A nanobody against bacterial elongation factor Ts, one replacement at a time

The target is elongation factor Ts from Bacteria, a protein that helps recycle elongation factor Tu during protein synthesis. The binder is a nanobody of 117 residues, a single antibody domain that usually reaches its target through three loops, CDR1, CDR2 and CDR3. Both chains are numbered sequentially from their first residue.

Target sequence: MARTDEFKTLVNNIAMQIAAMSPRYVRREDIPESVIAHEREVFRAQALEEGKPEAVVDRIVEGRIEKFYQEACLLEQAFIRDEERTVDDIIKDAITRTGENMLVRRFARFQLGESLEA

Starting nanobody: QVQLQESGGGLVQAGGSLRLSCKASGIRSIIYQMTWYRQAPGKERELVALIFNGGRTQTVDSVKGRFTISRDNVQNTVYLEMNNLKPEDTAVYYCNAQTLKNDREYWGQGTQVTVSS

Predicted structure:
């Protein structure tokens, strides 16, 4: 009973997160290298246009790429109902609280990509 | 109400070790990057090491192999383990946090590290 309600709450929270925050990917490993390369070029051009010294540009770009991951990847996004935790933290907590419930584990492992396609 | 609090600084002999800590409190956002900077008297503030929320790190060449940065994302705390300290490492060490929400930047007040020869 409580485990079924916990799973339903998780699924609803993820659906709400996707609708509100529009992640493009589930996890950073899903991003094609060409997309990352393009984002690097954009961020590098922006840093140079802002007058940043070339000696520090690469470090600035890596910071901006990290921020890009955390905006584009569902698991790395700040959870809209608790911005101190990521969506990944929420899912891990749900797995723990339900005693490794198989519905929650299967959803986390296999079904998040399908949620993005909706 | 945002506070970055450094600790772990002090006086140490050359060759010694220190572990700096910086706890961030009052931040209601994911901190995507935490950074240690240092500033020696009469010098510009310089980056020492940084760590991203995902755990990737960067460390400047002058402290490579001697300093290690790590973080605890649950406690919003970053650490700098400093080994084989040299007199040229003497500086005020500052903690910096950059948040995902509104891309805000926060600084600590600094902790003094003094390395005697």
């Amino acid at each position: 009973m409580a485990r079924t309600d916990e799973f339903k709450t998780l699924v609803n929270n993820i659906a709400m997160q996707i609708a509100a925050m529009s992640p493009r990917y589930v996890r950073r490993e899903d991003i094609p290298e060409s997309v990352i390369a393009h984002e690097r070029e954009v961020f590098r051009a922006q840093a140079l246009e802002e007058g940043k010294p070339e000696a520090v540009v690469d470090r600035i770009v890596e910071g901006r790429i990290e921020k890009f991951y955390q905006e584009a990847c569902l698991l790395e996004q700040a959870f809209i109902r608790d911005e101190e935790r990521t969506v990944d933290d929420i899912i891990k907590d749900a797995i723990t609280r339900t005693g490794e419930n198989m519905l929650v584990r299967r959803f986390a492992r296999f079904q998040l990509g399908e949620s993005l396609e909706a | 109400q945002v506070q970055l609090q450094e600790s772990g600084g002090g006086l140490v002999q050359a060759g010694g070790s220190l572990r700096l800590s910086c706890k961030a409190s009052g931040i209601r956002s994911i901190i995507y990057q935490m950074t240690w900077y240092r500033q020696a008297p009469g010098k510009e503030r310089e980056l020492v090491a940084l760590i991203f929320n995902g755990g990737r790190t960067q460390t400047v060449d002058s402290v490579k192999g001697r300093f290690t940065i790590s973080r605890d994302n649950v406690q919003n705390t970053v650490y700098l383990e400093m080994n084989n300290l040299k007199p040229e490492d003497t500086a005020v060490y500052y903690c910096n946090a950059q948040t995902l929400k509104n891309d805000r930047e926060y600084w600590g007040q600094g902790t003094q590290v003094t390395v005697s020869s």

Structures and verdicts on binding are all computed, and no experiment stands behind them. The starting design has no trustworthy placement on the target, so its contacts can't be read. It is the first working design. Each design below is compared with the working design of the moment, and replaces it only if predicted to bind better.

Following I30T, the target is predicted to be bound worse than by the working design, which stays as it is. Position 30 is in CDR1. Threonine is smaller and more polar than isoleucine, so lost greasy surface may be the cause, but neither version has a dependable placement and no contact can confirm it.

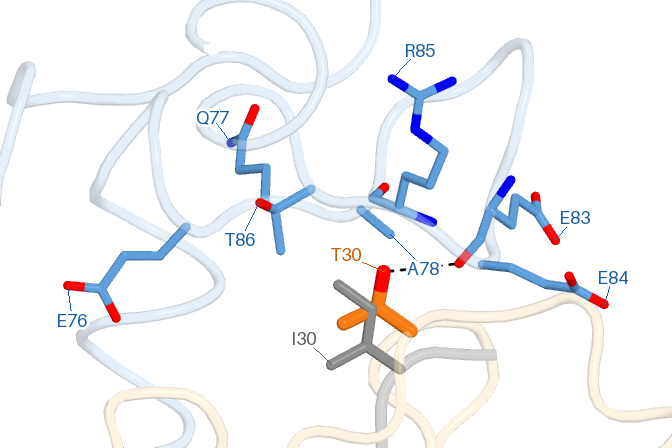
Close-up of I30T, with the old side chain gray, the new one orange, and target residues E76, Q77, A78, E83, E84, R85 and T86 in blue. Each close-up shows one of several predicted models, with close polar atoms joined by dashes; only those that persist from model to model count as bonds in the text.

K101P against the target: unfavorable, by prediction. The working design is kept. This CDR3 replacement removes a positive charge and puts in rigid proline. Either change could hurt, and with no reliable placement before or after, the contacts can't say which.

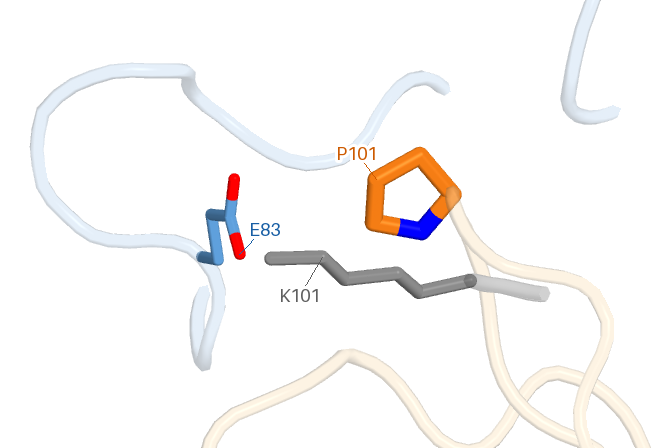
Close-up of K101P, with target residue E83.

Following G54S + T99D, predicted binding to the target is reduced, and the working design carries on unchanged. G54S puts a small hydroxyl side chain where CDR2 had none; T99D brings a negative charge into CDR3. The two came together and neither model is settled on the target, so the loss can't be assigned to either.

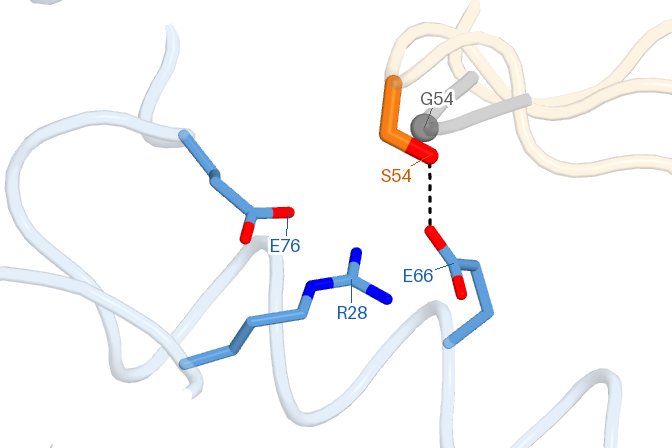
Close-up of G54S, with target residues R28, E66 and E76.

Should L100E be adopted, the target is predicted to be held more weakly. The replacement is not carried forward. It exchanges a greasy CDR3 side chain for a negatively charged one. A charge is costly to bury, which may be the reason, though no readable contact shows where either side chain rests.

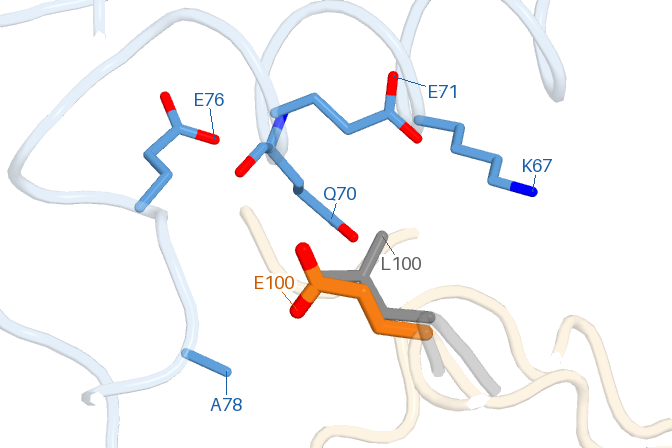
Close-up of L100E, with target residues K67, Q70, E71, E76 and A78.

Following R28Y, the target is predicted to be bound worse than by the working design, which remains in place. The binder's R28, in CDR1, gives up its positive charge for an aromatic ring. Losing that charge may matter, but the placement is again too uncertain to show what arginine was doing.

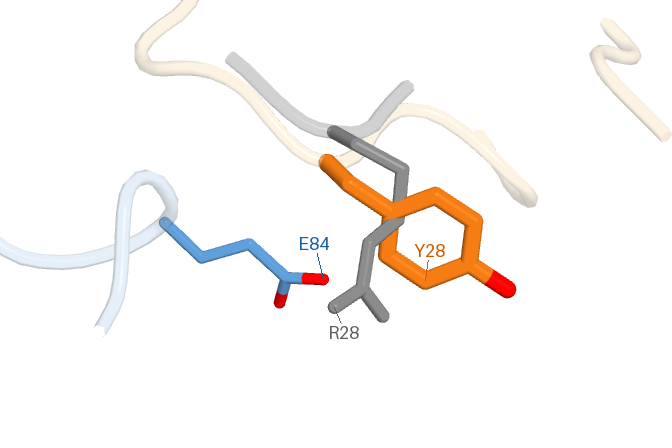
Close-up of the binder's R28Y, with target residue E84.

R56M against the target: unfavorable, as modelled. The working design stands. In CDR2, methionine keeps a long, flexible side chain but drops arginine's positive charge. That makes the charge the likelier loss, although the contacts can't yet be read.

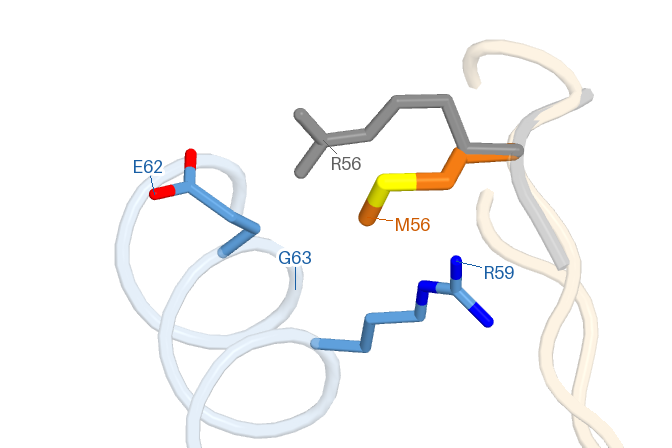
Close-up of R56M, the old binder laid onto the new pose, with target residues R59, E62 and G63.

Following I30F, predicted binding to the target is reduced, and the isoleucine stays. Phenylalanine is greasy too, but larger and aromatic. With I30T also predicted to be worse, position 30 seems to favor isoleucine over both a smaller polar side chain and a bulkier ring. Neither design has a placement firm enough to show why.

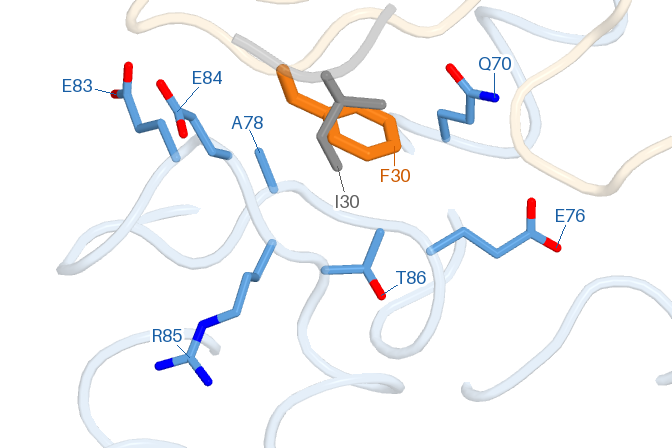
Close-up of I30F, with target residues Q70, E76, A78, E83, E84, R85 and T86.

Should N53H be adopted, the target is predicted to be held far more tightly. It becomes the working design. For the first time the CDR2 loop has a placement that can be read: H53 hydrogen-bonds to the target's Q70 and rests against it. Histidine offers a larger, aromatic surface than asparagine while staying polar, which probably helps it do both. What N53 did before can't be compared, because its placement was never clear.

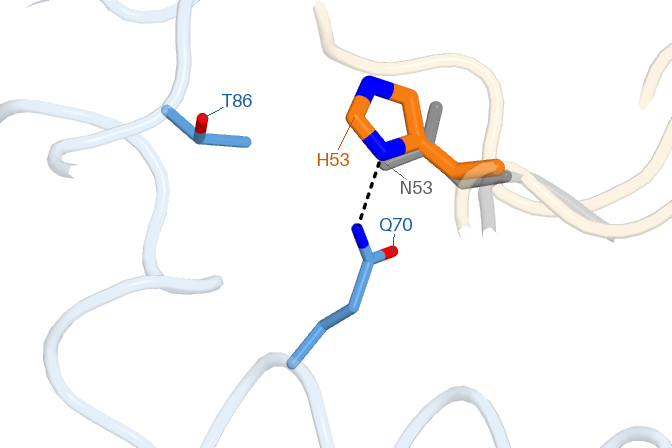
Close-up of N53H, with target residues Q70 and T86.

Following G54S, this time alone, the target is predicted to be bound better than by the working design, so the serine is carried forward. G54 only grazed the target's R28; S54 hydrogen-bonds to E66. Glycine has no side chain to offer, and serine's small hydroxyl suits a charged partner. The same replacement did poorly beside T99D, which casts some suspicion on that aspartate, but the working design was different then.

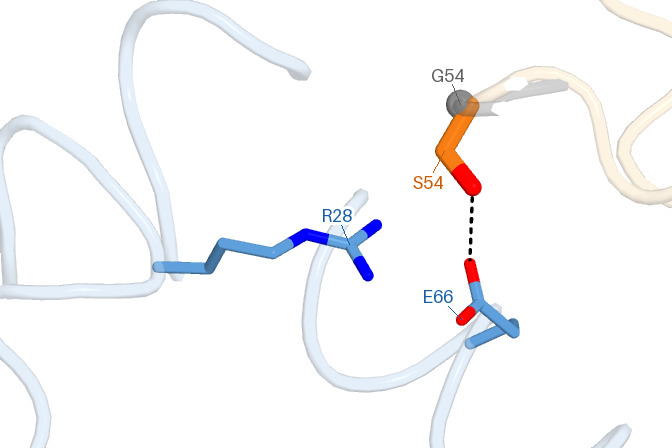
Close-up of G54S, with target residues R28 and E66.

H53Y + Q58D against the target: favorable, by prediction. Both go into the working design. H53 had come to touch Q70 and T86 only lightly; Y53 lies against T86 and hydrogen-bonds to D89. Also in CDR2, Q58 brushed R59 and E62, while D58 forms a salt bridge with R59. Opposite charges pairing at R59 is a natural reason for a gain, but the replacements arrived together and the credit can't yet be divided.

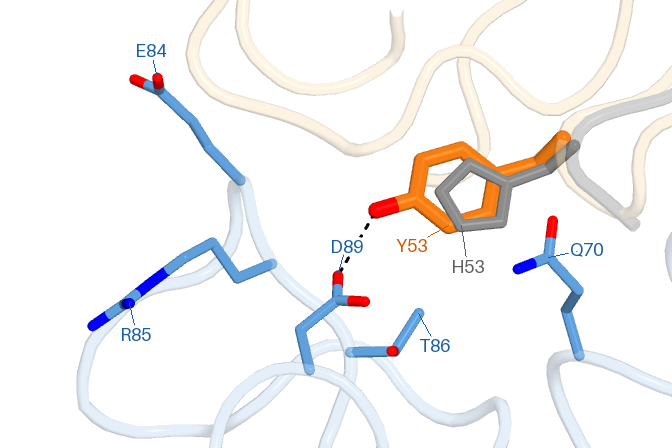
Close-up of H53Y, with target residues Q70, E84, R85, T86 and D89.

Following S54W, predicted binding to the target is greatly reduced, and S54 is retained. The serine's hydrogen bond to E66 can no longer be relied on, because the tryptophan design has no trustworthy placement at all. Tryptophan is far larger than serine, and there may simply be no room for it here.

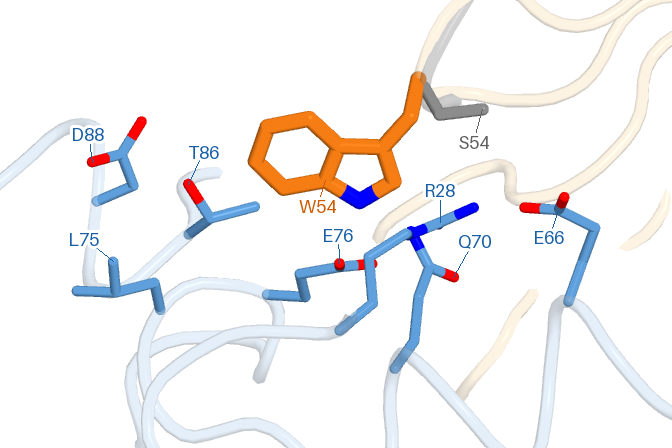
Close-up of S54W, with target residues R28, E66, Q70, L75, E76, T86 and D88.

Should R56K be adopted, the target is predicted to be held about equally tightly. The working design keeps its arginine. R56 forms salt bridges with E62 and E66; K56 keeps only the one with E62. Since lysine preserves the positive charge and the prediction hardly moves, the charge seems to matter more than the second partner. The poor showing of uncharged R56M agrees.

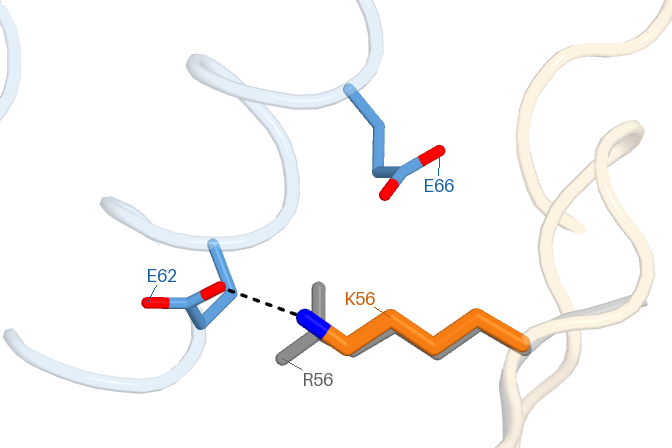
Close-up of R56K, with target residues E62 and E66.

Following Y32F + Y53R, the target is predicted to be bound worse than by the working design, which is left alone. In CDR1, Y32 rests on K67, and F32 spreads over E66, K67 and Q70. In CDR2, Y53 gives up its contact with T86 and its hydrogen bond to D89, while R53 makes a salt bridge with D89. L50 gains contact with R59, and D103 no longer lies against K67. A new salt bridge with a worse verdict is a useful warning, but the contacts don't explain it, and the pair leaves the blame open.

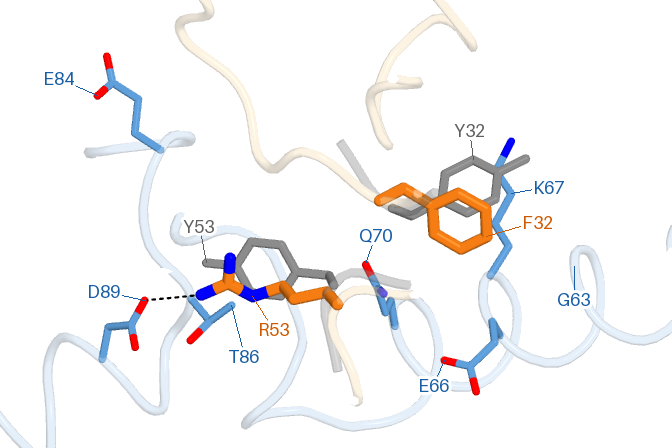
Close-up of Y53R and Y32F, with target residues G63, E66, K67, Q70, E84, T86 and D89.

S29G against the target: strongly unfavorable, as computed. The working design keeps its serine. S29, in CDR1, only skims E83 and E84, and G29 does the same. The one listed loss is elsewhere, where K101 no longer rests on E83. That looks small beside so large a drop. Glycine makes a loop more flexible, which may loosen CDR1, but the contacts themselves don't account for the result.

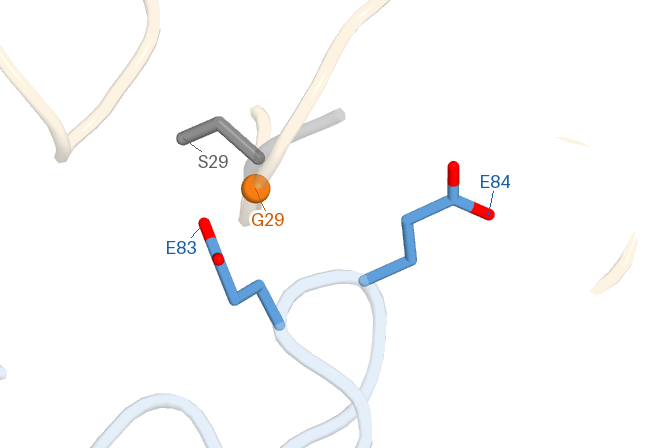
Close-up of S29G, with target residues E83 and E84.

Following Y32F + Y53H, predicted binding to the target is essentially unaltered, and the working design keeps both tyrosines. F32 covers E66 and K67, where Y32 met K67 alone. H53 merely skims T86 and has no bond to D89. L50 again gains R59, while D103 loses both its contact and its salt bridge with K67. This pair shares Y32F with the Y53R design, so arginine at 53 is the likelier source of that design's penalty. It also suggests that the bond from Y53 to D89 is not essential.

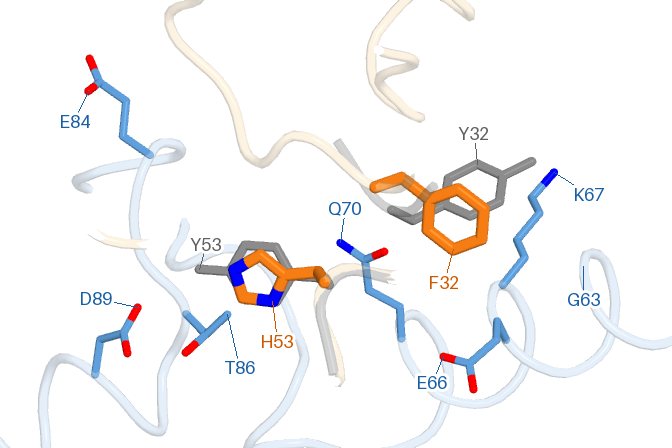
Close-up of Y32F and Y53H, with target residues G63, E66, K67, Q70, E84, T86 and D89.

Should F52H be adopted, the target is predicted to be held more weakly, so F52 remains. This CDR2 phenylalanine lies against G63 and E66; H52 keeps only E66. R56 also loses its salt bridge with E66, but R56K lost that too at little predicted cost. The smaller, more polar ring giving up greasy contact is therefore the better guess.

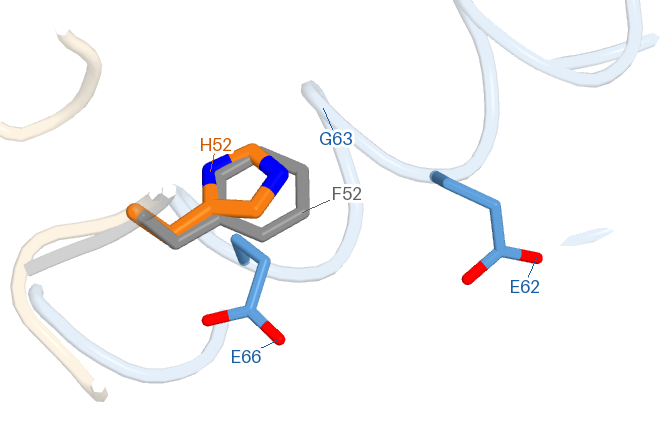
Close-up of F52H, with target residues E62, G63 and E66.

Following D58G, the target is predicted to be bound far worse than by the working design, which keeps its aspartate. D58 holds R59 through a salt bridge; G58 has no lasting contact with the target. L50 moves against R59, evidently without making up the difference. Removing the negative charge that answers R59 is the simplest reason, and it suggests that Q58D contributed to the earlier gain.

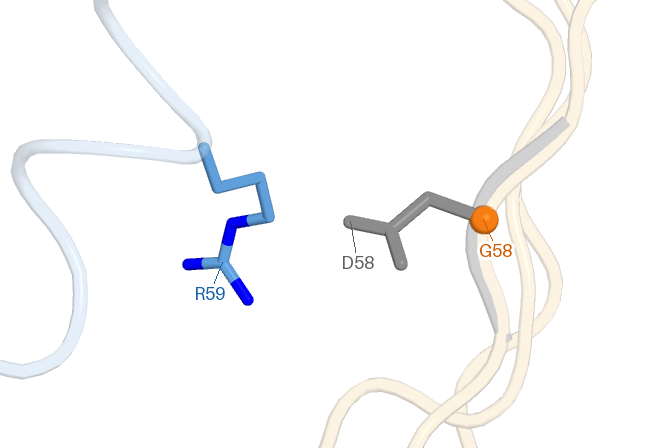
Close-up of D58G, with target residue R59.

Y32E + L100T against the target: strongly unfavorable, by prediction. Neither is adopted. Y32 gives up K67, and E32 lies against Q70 instead. L100 covers both K67 and Q70; T100 keeps K67 and hydrogen-bonds to Q70. D103 also loses its contact with K67. Both replacements trade broad greasy or aromatic surface for smaller or charged side chains, a plausible cause, though their shares can't be separated.

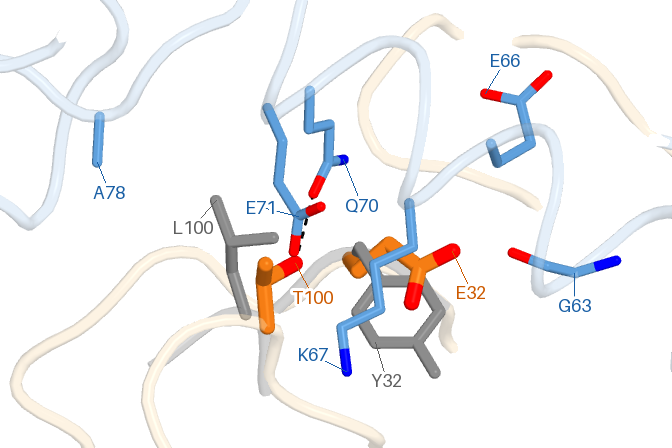
Close-up of L100T and Y32E, with target residues G63, E66, K67, Q70, E71 and A78.

Following F52Y + D58Y, predicted binding to the target is reduced, and the working design is unchanged. Y52 keeps the contacts with G63 and E66 and adds a hydrogen bond to the backbone of G63. Y58 lies against R59 but can't replace the salt bridge D58 made. D103 loses its contact with K67, as it did in the Y32F + Y53H design, which held level. The missing charge at 58 is the likeliest cause, in line with D58G, but the pair doesn't prove it.

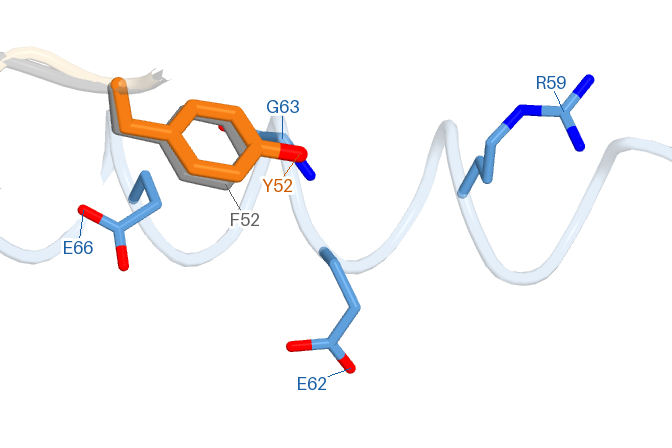
Close-up of F52Y, with target residues R59, E62, G63 and E66.

The best design overall is the one carrying N53Y, G54S and Q58D relative to the start. It is predicted to bind far better than the starting nanobody, with a confident interface.

Final nanobody: QVQLQESGGGLVQAGGSLRLSCKASGIRSIIYQMTWYRQAPGKERELVALIFYSGRTDTVDSVKGRFTISRDNVQNTVYLEMNNLKPEDTAVYYCNAQTLKNDREYWGQGTQVTVSS

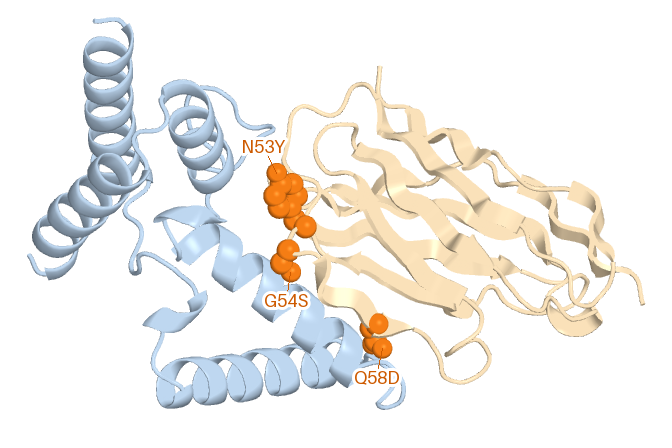
The whole final complex, with the target pale blue, the binder pale orange, and the side chains that differ from the start shown as orange spheres.

What this target wants, as far as the predictions go, is a nanobody that answers its charges and covers the surface between them. CDR2 carries much of the interface. Position 58 favors a negative charge to pair with the target's R59, and glycine there is costly. Position 56 favors a positive charge facing E62 and E66; arginine and lysine serve about equally, methionine less well. Position 54 favors a small polar side chain that reaches E66, and tryptophan is to be avoided. Position 52 favors phenylalanine against G63 and E66 over histidine, while tyrosine there remains unresolved. At 53 an aromatic ring seems to serve, with tyrosine and histidine close to level; arginine is suspect despite its salt bridge with D89.

CDR1 and CDR3 complete the grip. I30 rests against A78, E84, R85 and T86 and pairs with E83 backbone to backbone; the predictions favor isoleucine over threonine or phenylalanine. Y32 covers K67, where phenylalanine seems tolerable and glutamate doubtful. S29 is best left alone. L100 covers K67 and Q70 and should stay greasy: glutamate is predicted to be worse, and threonine appeared only in a failing pair. K101 forms a salt bridge with E83, which proline can't do. D103 pairs with K67, but a design without that bridge held level, so it looks helpful rather than decisive.

The broader lesson is to match charge with charge, keep greasy or aromatic side chains where the surface is covered, and put little faith in a single new bond. Some replacements gained one and were still predicted to bind worse.